# Nanobody mutations against a Sphingobium PilZ domain-containing protein

Target sequence: MSYNEGDSPRSGGRDSMFLLAILRDVQGKELGKAIVRNLSATGMLAEGSFDLKRGDIVRFALGQAGELSGEVMRVEEGRCGIQFHREIDPAAARRRIGSRAPSAASPQTLKK

Starting nanobody (the binder), numbered sequentially: QVQLVESGGGLVQAGGSLRLSCAASGYTSSIDLMGWFRQAPGKEREGVAAMITDTGTTLYADSVKGRFTISRDKGKNTVYLQMDSLKPEDTATYYCAALALDEGENQIYQWGQGTQVTVSS

All structures and binding outcomes here are computed predictions, not measurements.

## Mutant 1

Problem: Binder I108, in CDR3, only grazes target G98. What does I108Q do?

Solution: Predicted binding is unchanged. Glutamine grazes target I97 instead, and binder Q107 loses its packing against target L20. Position 108 seems peripheral here, and the starting design stays.

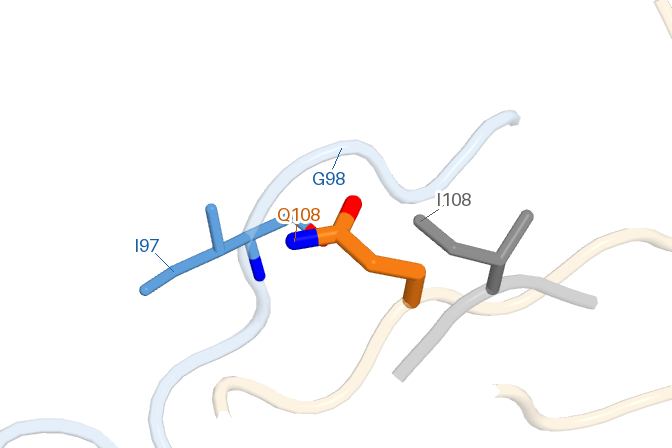
I108Q near target I97 and G98, with old side chains gray, new ones orange and target residues blue. Throughout, dashed lines are the polar contacts of just the one model drawn; the discussion ignores those that don't recur across predictions.

## Mutant 2

Problem: In CDR2, binder I52 touches target A34 and I35, while L59 touches target F18, I35, R37 and E47. How does I52W+L59R compare?

Solution: It performs about equally in silico and is not kept. The binder shifts, and W52 additionally reaches target L20 and K33. R59 forms a salt bridge with target E47 but leaves F18 and R37, so gains may offset losses.

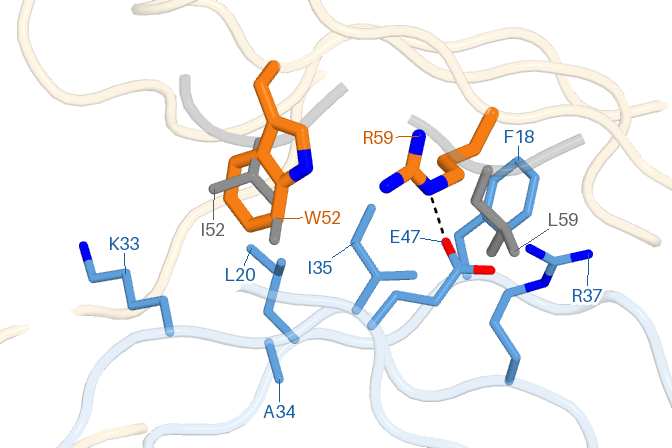
I52W+L59R beside target F18, L20, I35 and E47.

## Mutant 3

Problem: Binder E105, in CDR3, forms a salt bridge with target R24. What follows from E105G?

Solution: Predicted binding holds level, so the start remains. Glycine makes a backbone hydrogen bond with target G63, and binder L101 gains target A21, perhaps compensating for the lost bridge.

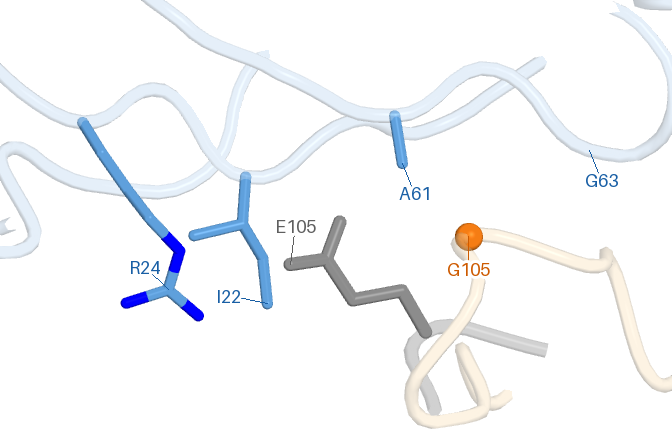
E105G near target R24 and G63.

## Mutant 4

Problem: I52L+E105Y alters the binder's contacts with target A34 and I35 (position 52) and R24 (position 105). What happens?

Solution: Predicted binding is unchanged, and neither mutation is retained. With the binder repositioned, L52 keeps only target I35 and Y105 rests against target A61. The R24 bridge again looks dispensable.

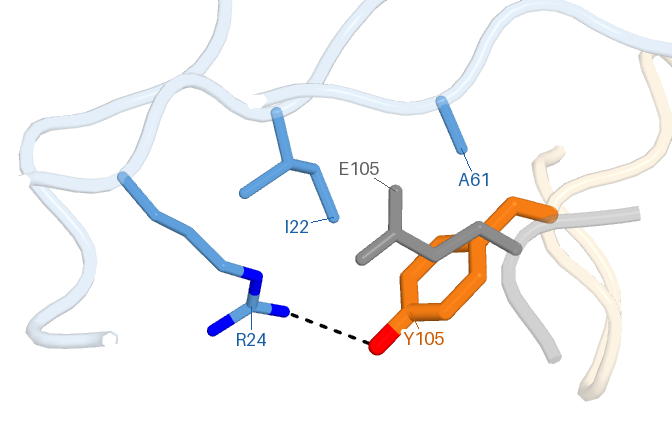
E105Y near target R24 and A61.

## Mutant 5

Problem: In CDR1, binder D32 touches target L20 and forms a salt bridge with K33, while L33 meets target I35. How does D32W+L33R fare?

Solution: It is predicted to bind far worse, and no reliable complex emerges. Removing the bridge or placing a charge against hydrophobic target I35 could be responsible.

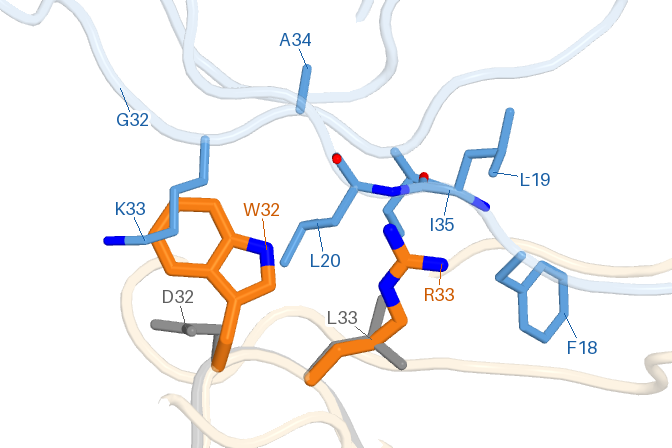
D32W+L33R overlaid on the earlier pose, near target L20, K33 and I35.

## Mutant 6

Problem: In CDR3, binder L101 touches target L20 and I22. Binder Q107 touches target L19 and L20 and hydrogen-bonds to the backbone of L20 and G98. What does L101W+Q107P do?

Solution: Predicted binding is reduced, and the binder's placement is uncertain. Proline cannot donate hydrogen bonds, and tryptophan may be too bulky.

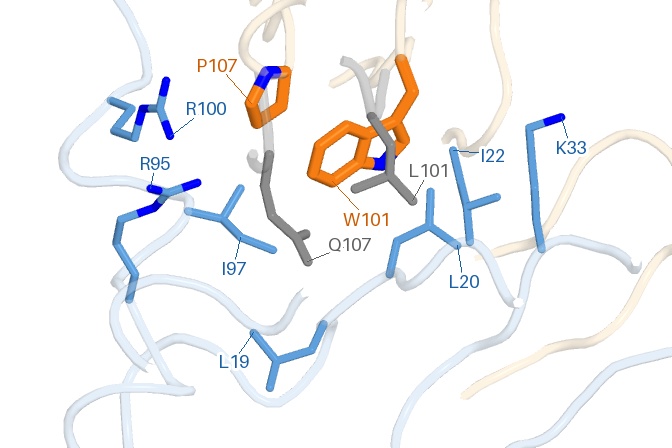
L101W+Q107P near target L19, L20 and I22.

## Mutant 7

Problem: Binder I52 meets target A34 and I35. Binder Y109, in CDR3, touches target M17 and I97 and hydrogen-bonds to F18's backbone. What about I52T+Y109K?

Solution: This mutant underperforms in silico and has no dependable pose. Threonine offers target I35 less hydrophobic surface, but its effect cannot be separated from lysine's.

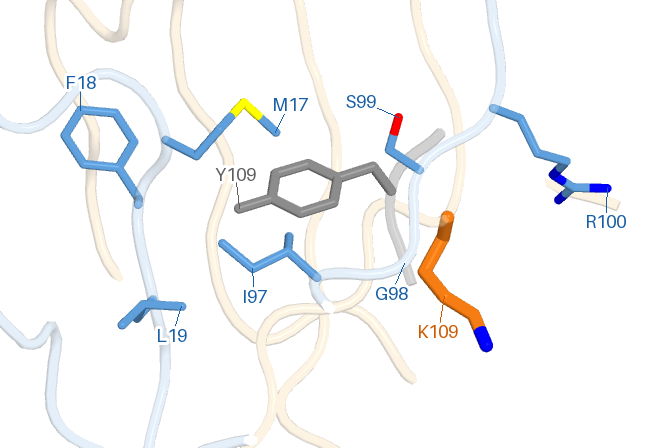
Y109K overlaid on the earlier pose, near target M17, F18 and I97.

## Mutant 8

Problem: Binder L99, in CDR3, lies against target L20, and binder I52 against target A34 and I35. How does I52P+L99F compare?

Solution: It is predicted to bind more weakly, with no trustworthy placement. Proline may distort CDR2, or phenylalanine may crowd target L20.

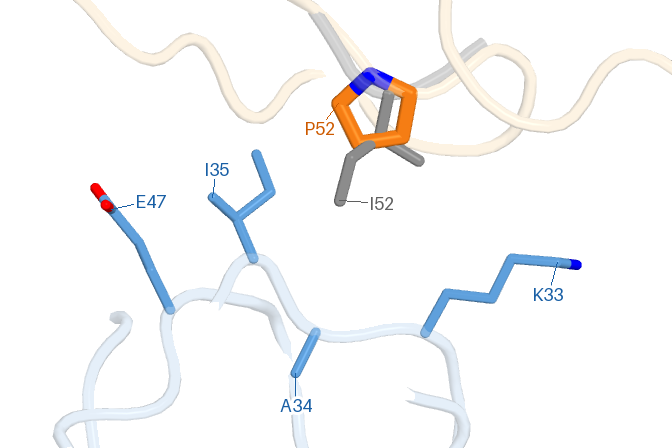
I52P near target A34 and I35.

## Mutant 9

Problem: Binder D32 touches target L20 and pairs with K33, while binder N106, in CDR3, brushes target R96. What does D32F+N106F do?

Solution: Predicted binding is reduced, and the complex is poorly defined. Phenylalanine cannot form the salt bridge, a plausible cost, though N106F may also contribute.

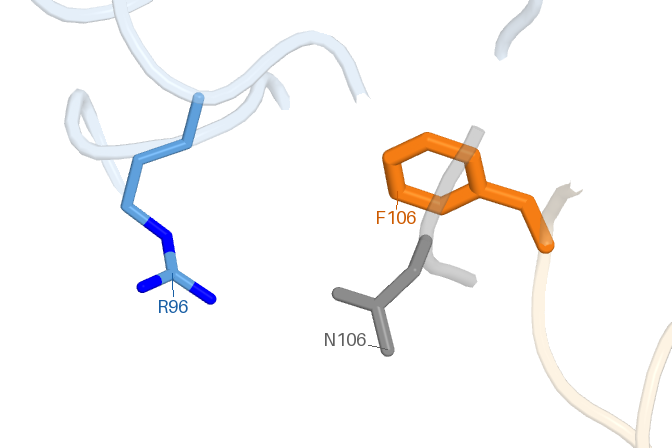
N106F overlaid on the earlier pose, near target R96.

## Mutant 10

Problem: Binder G104, in CDR3, has no lasting target contact, while Q107 engages target L19, L20 and G98. What follows from G104E+Q107N?

Solution: Predicted binding is improved, and both mutations carry forward. As the binder resettles, E104 forms a salt bridge with target R96. The shorter N107 keeps target L19 and the hydrogen bond to L20's backbone. The added charge pair may help, but neither mutation is tested alone.

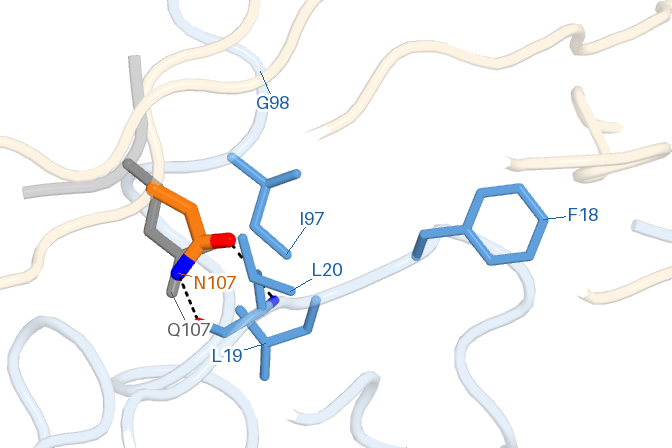
Q107N near target L19, L20 and G98.

## Mutant 11

Problem: Binder L99 and L101 both touch target L20, and L101 also meets I22. How does L99Q+L101F fare?

Solution: It underperforms the best design so far in silico. Q99 hydrogen-bonds to target L20's backbone and F101 adds target A21. However, the binder moves, and its F37, E105 and N107 lose packing against target F18, I22 and L19, respectively, which may outweigh the gains.

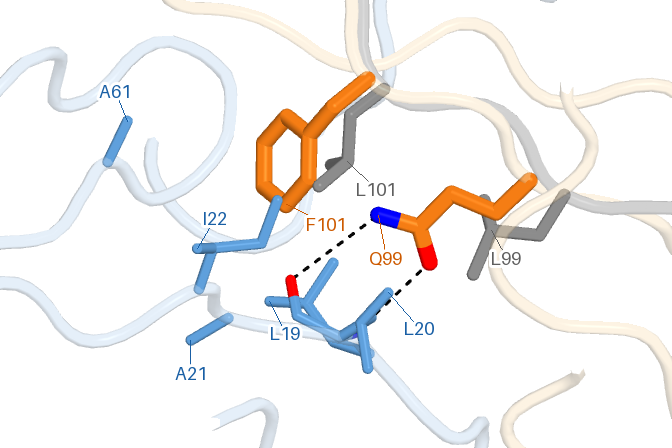
L99Q+L101F near target L20, A21 and I22.

## Mutant 12

Problem: Binder D32 pairs with target K33, and binder A50, in CDR2, touches target F18. What does D32Y+A50M do?

Solution: The mutant is predicted to bind worse. Y32 lies against target L20 and K33 without a salt bridge, while M50 still meets target F18. The binder shifts, and its I52 leaves target L20. Lost charge pairing or methionine's bulk could explain the decline.

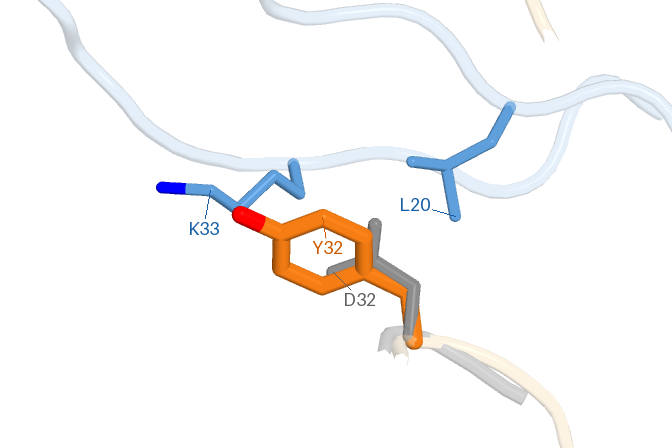
D32Y near target L20 and K33, with the old binder overlaid on the new pose.

## Mutant 13

Problem: Binder A100, in CDR3, makes no steady contact, while Y109 touches target M17 and I97 and bonds to F18's backbone. What about A100I+Y109R?

Solution: It is predicted to bind more tightly and becomes the best design so far. I100 makes no steady contact either. R109 keeps the hydrogen bond but loses the packing and sits near like-charged target R94. The benefit may be indirect: in the adjusted pose, binder N106 hydrogen-bonds to target I97's backbone, and binder E44 and I52 reach target R14 and K33, respectively.

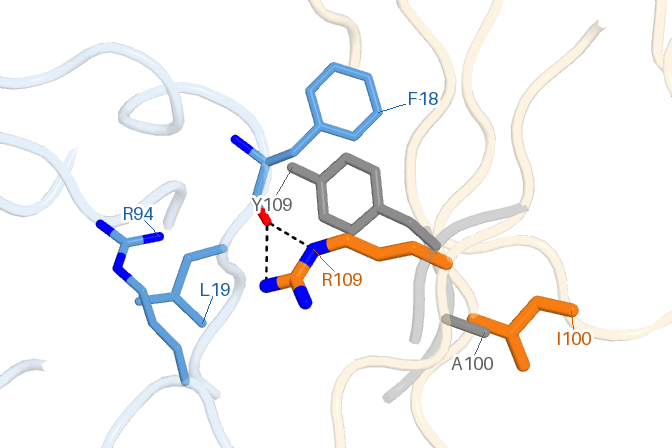
A100I+Y109R near target F18 and R94, with the old binder overlaid on the new pose.

## Mutant 14

Problem: Binder I31, in CDR1, has no persistent target contact. What does I31F do?

Solution: It outperforms the best design so far in silico and is kept. F31 also stays clear of the target, the binder moves, and its E44 leaves target R14. These contacts do not explain the gain.

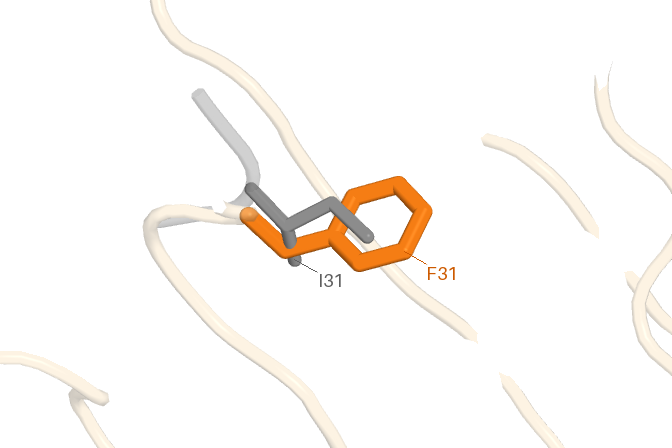
I31F, with the old binder overlaid on the new pose and no target residue close enough to draw.

## Mutant 15

Problem: Binder L33 now touches target F18, L20 and I35, and binder I108 touches target R96 and L110. How does L33Y+I108W compare?

Solution: Predicted binding is greatly reduced. The binder docks differently, with Y33 leaving target F18 and hydrogen-bonding to the backbone of A21 and A34. W108 moves to target F18 and L20. The larger rings may not fit the previous arrangement.

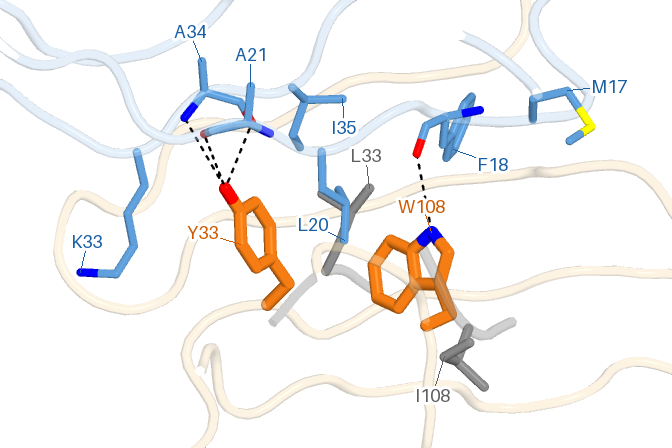
L33Y+I108W near target F18, L20, A21 and A34.

## Mutant 16

Problem: Binder G35, in CDR1, makes only glancing contact with target F18. What follows from G35D?

Solution: The mutant is predicted to bind far more weakly. Aspartate presses against target F18, the binder shifts, and its L33 and A97 lose that ring. Glycine probably leaves room that a charged side chain fills unfavorably.

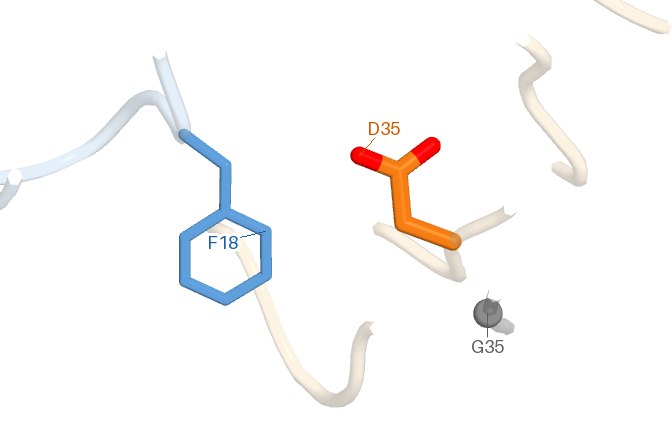
G35D beside target F18.

## Mutant 17

Problem: Binder D54, in CDR2, forms a salt bridge with target K33, while Q110, in CDR3, has no steady contact. What does D54I+Q110L do?

Solution: It underperforms by a wide margin in silico. In a shifted pose, I54 touches target K33 and G48, and L110 remains out of contact. The lost bridge is the likelier cause, though it is not isolated.

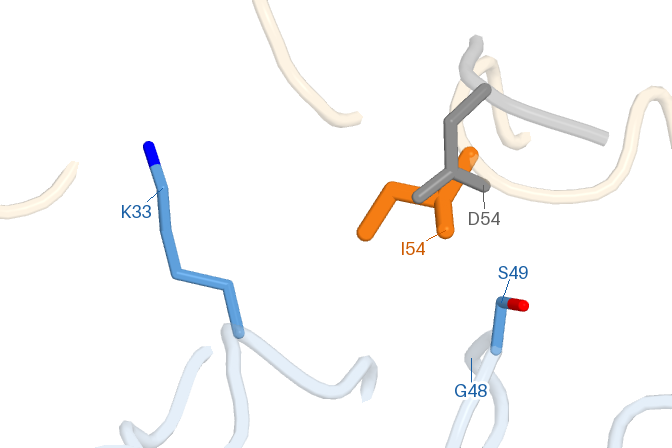
D54I near target K33 and G48, with the old binder overlaid on the new pose.

## What this target wants

The best design overall is mutant 14, carrying I31F+A100I+G104E+Q107N+Y109R. It is predicted to bind far better than the start, with a confidently modelled interface.

Final sequence: QVQLVESGGGLVQAGGSLRLSCAASGYTSSFDLMGWFRQAPGKEREGVAAMITDTGTTLYADSVKGRFTISRDKGKNTVYLQMDSLKPEDTATYYCAALILDEEENNIRQWGQGTQVTVSS

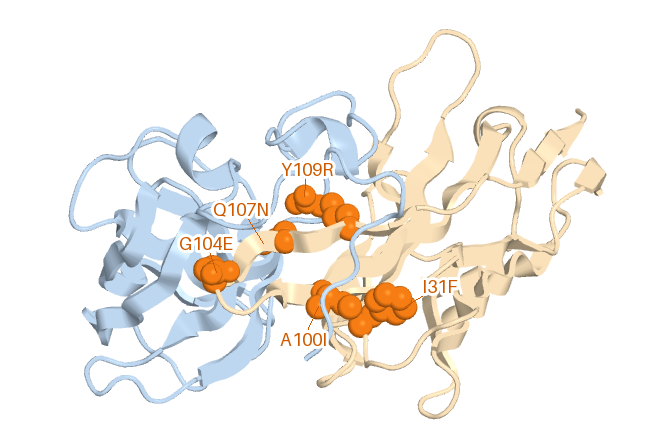
The final complex, with the target pale blue, the binder pale orange and mutated side chains as orange spheres.

The predictions favor hydrophobic coverage of target F18, L20, I22 and I35 by binder L33, F37, A50, I52, L59, L99 and L101, with G35 leaving space for the target's ring. They also favor acidic binder residues at 32 and 54 facing target K33. Binder N106, N107 and R109 supply hydrogen bonds to the target backbone at I97, L20 and F18, respectively. Binder E104 belongs to a favored pair, although it finally rests against target I97 without its R96 bridge.

Binder position 105 tolerates variety, and 52 accepts leucine or tryptophan in the pairs tried. The clearest thing to avoid is aspartate at 35. Paired mutations also argue, less directly, against removing the acids at 32 or 54, putting proline at 52 or 107, and enlarging the leucines at 33, 99 or 101.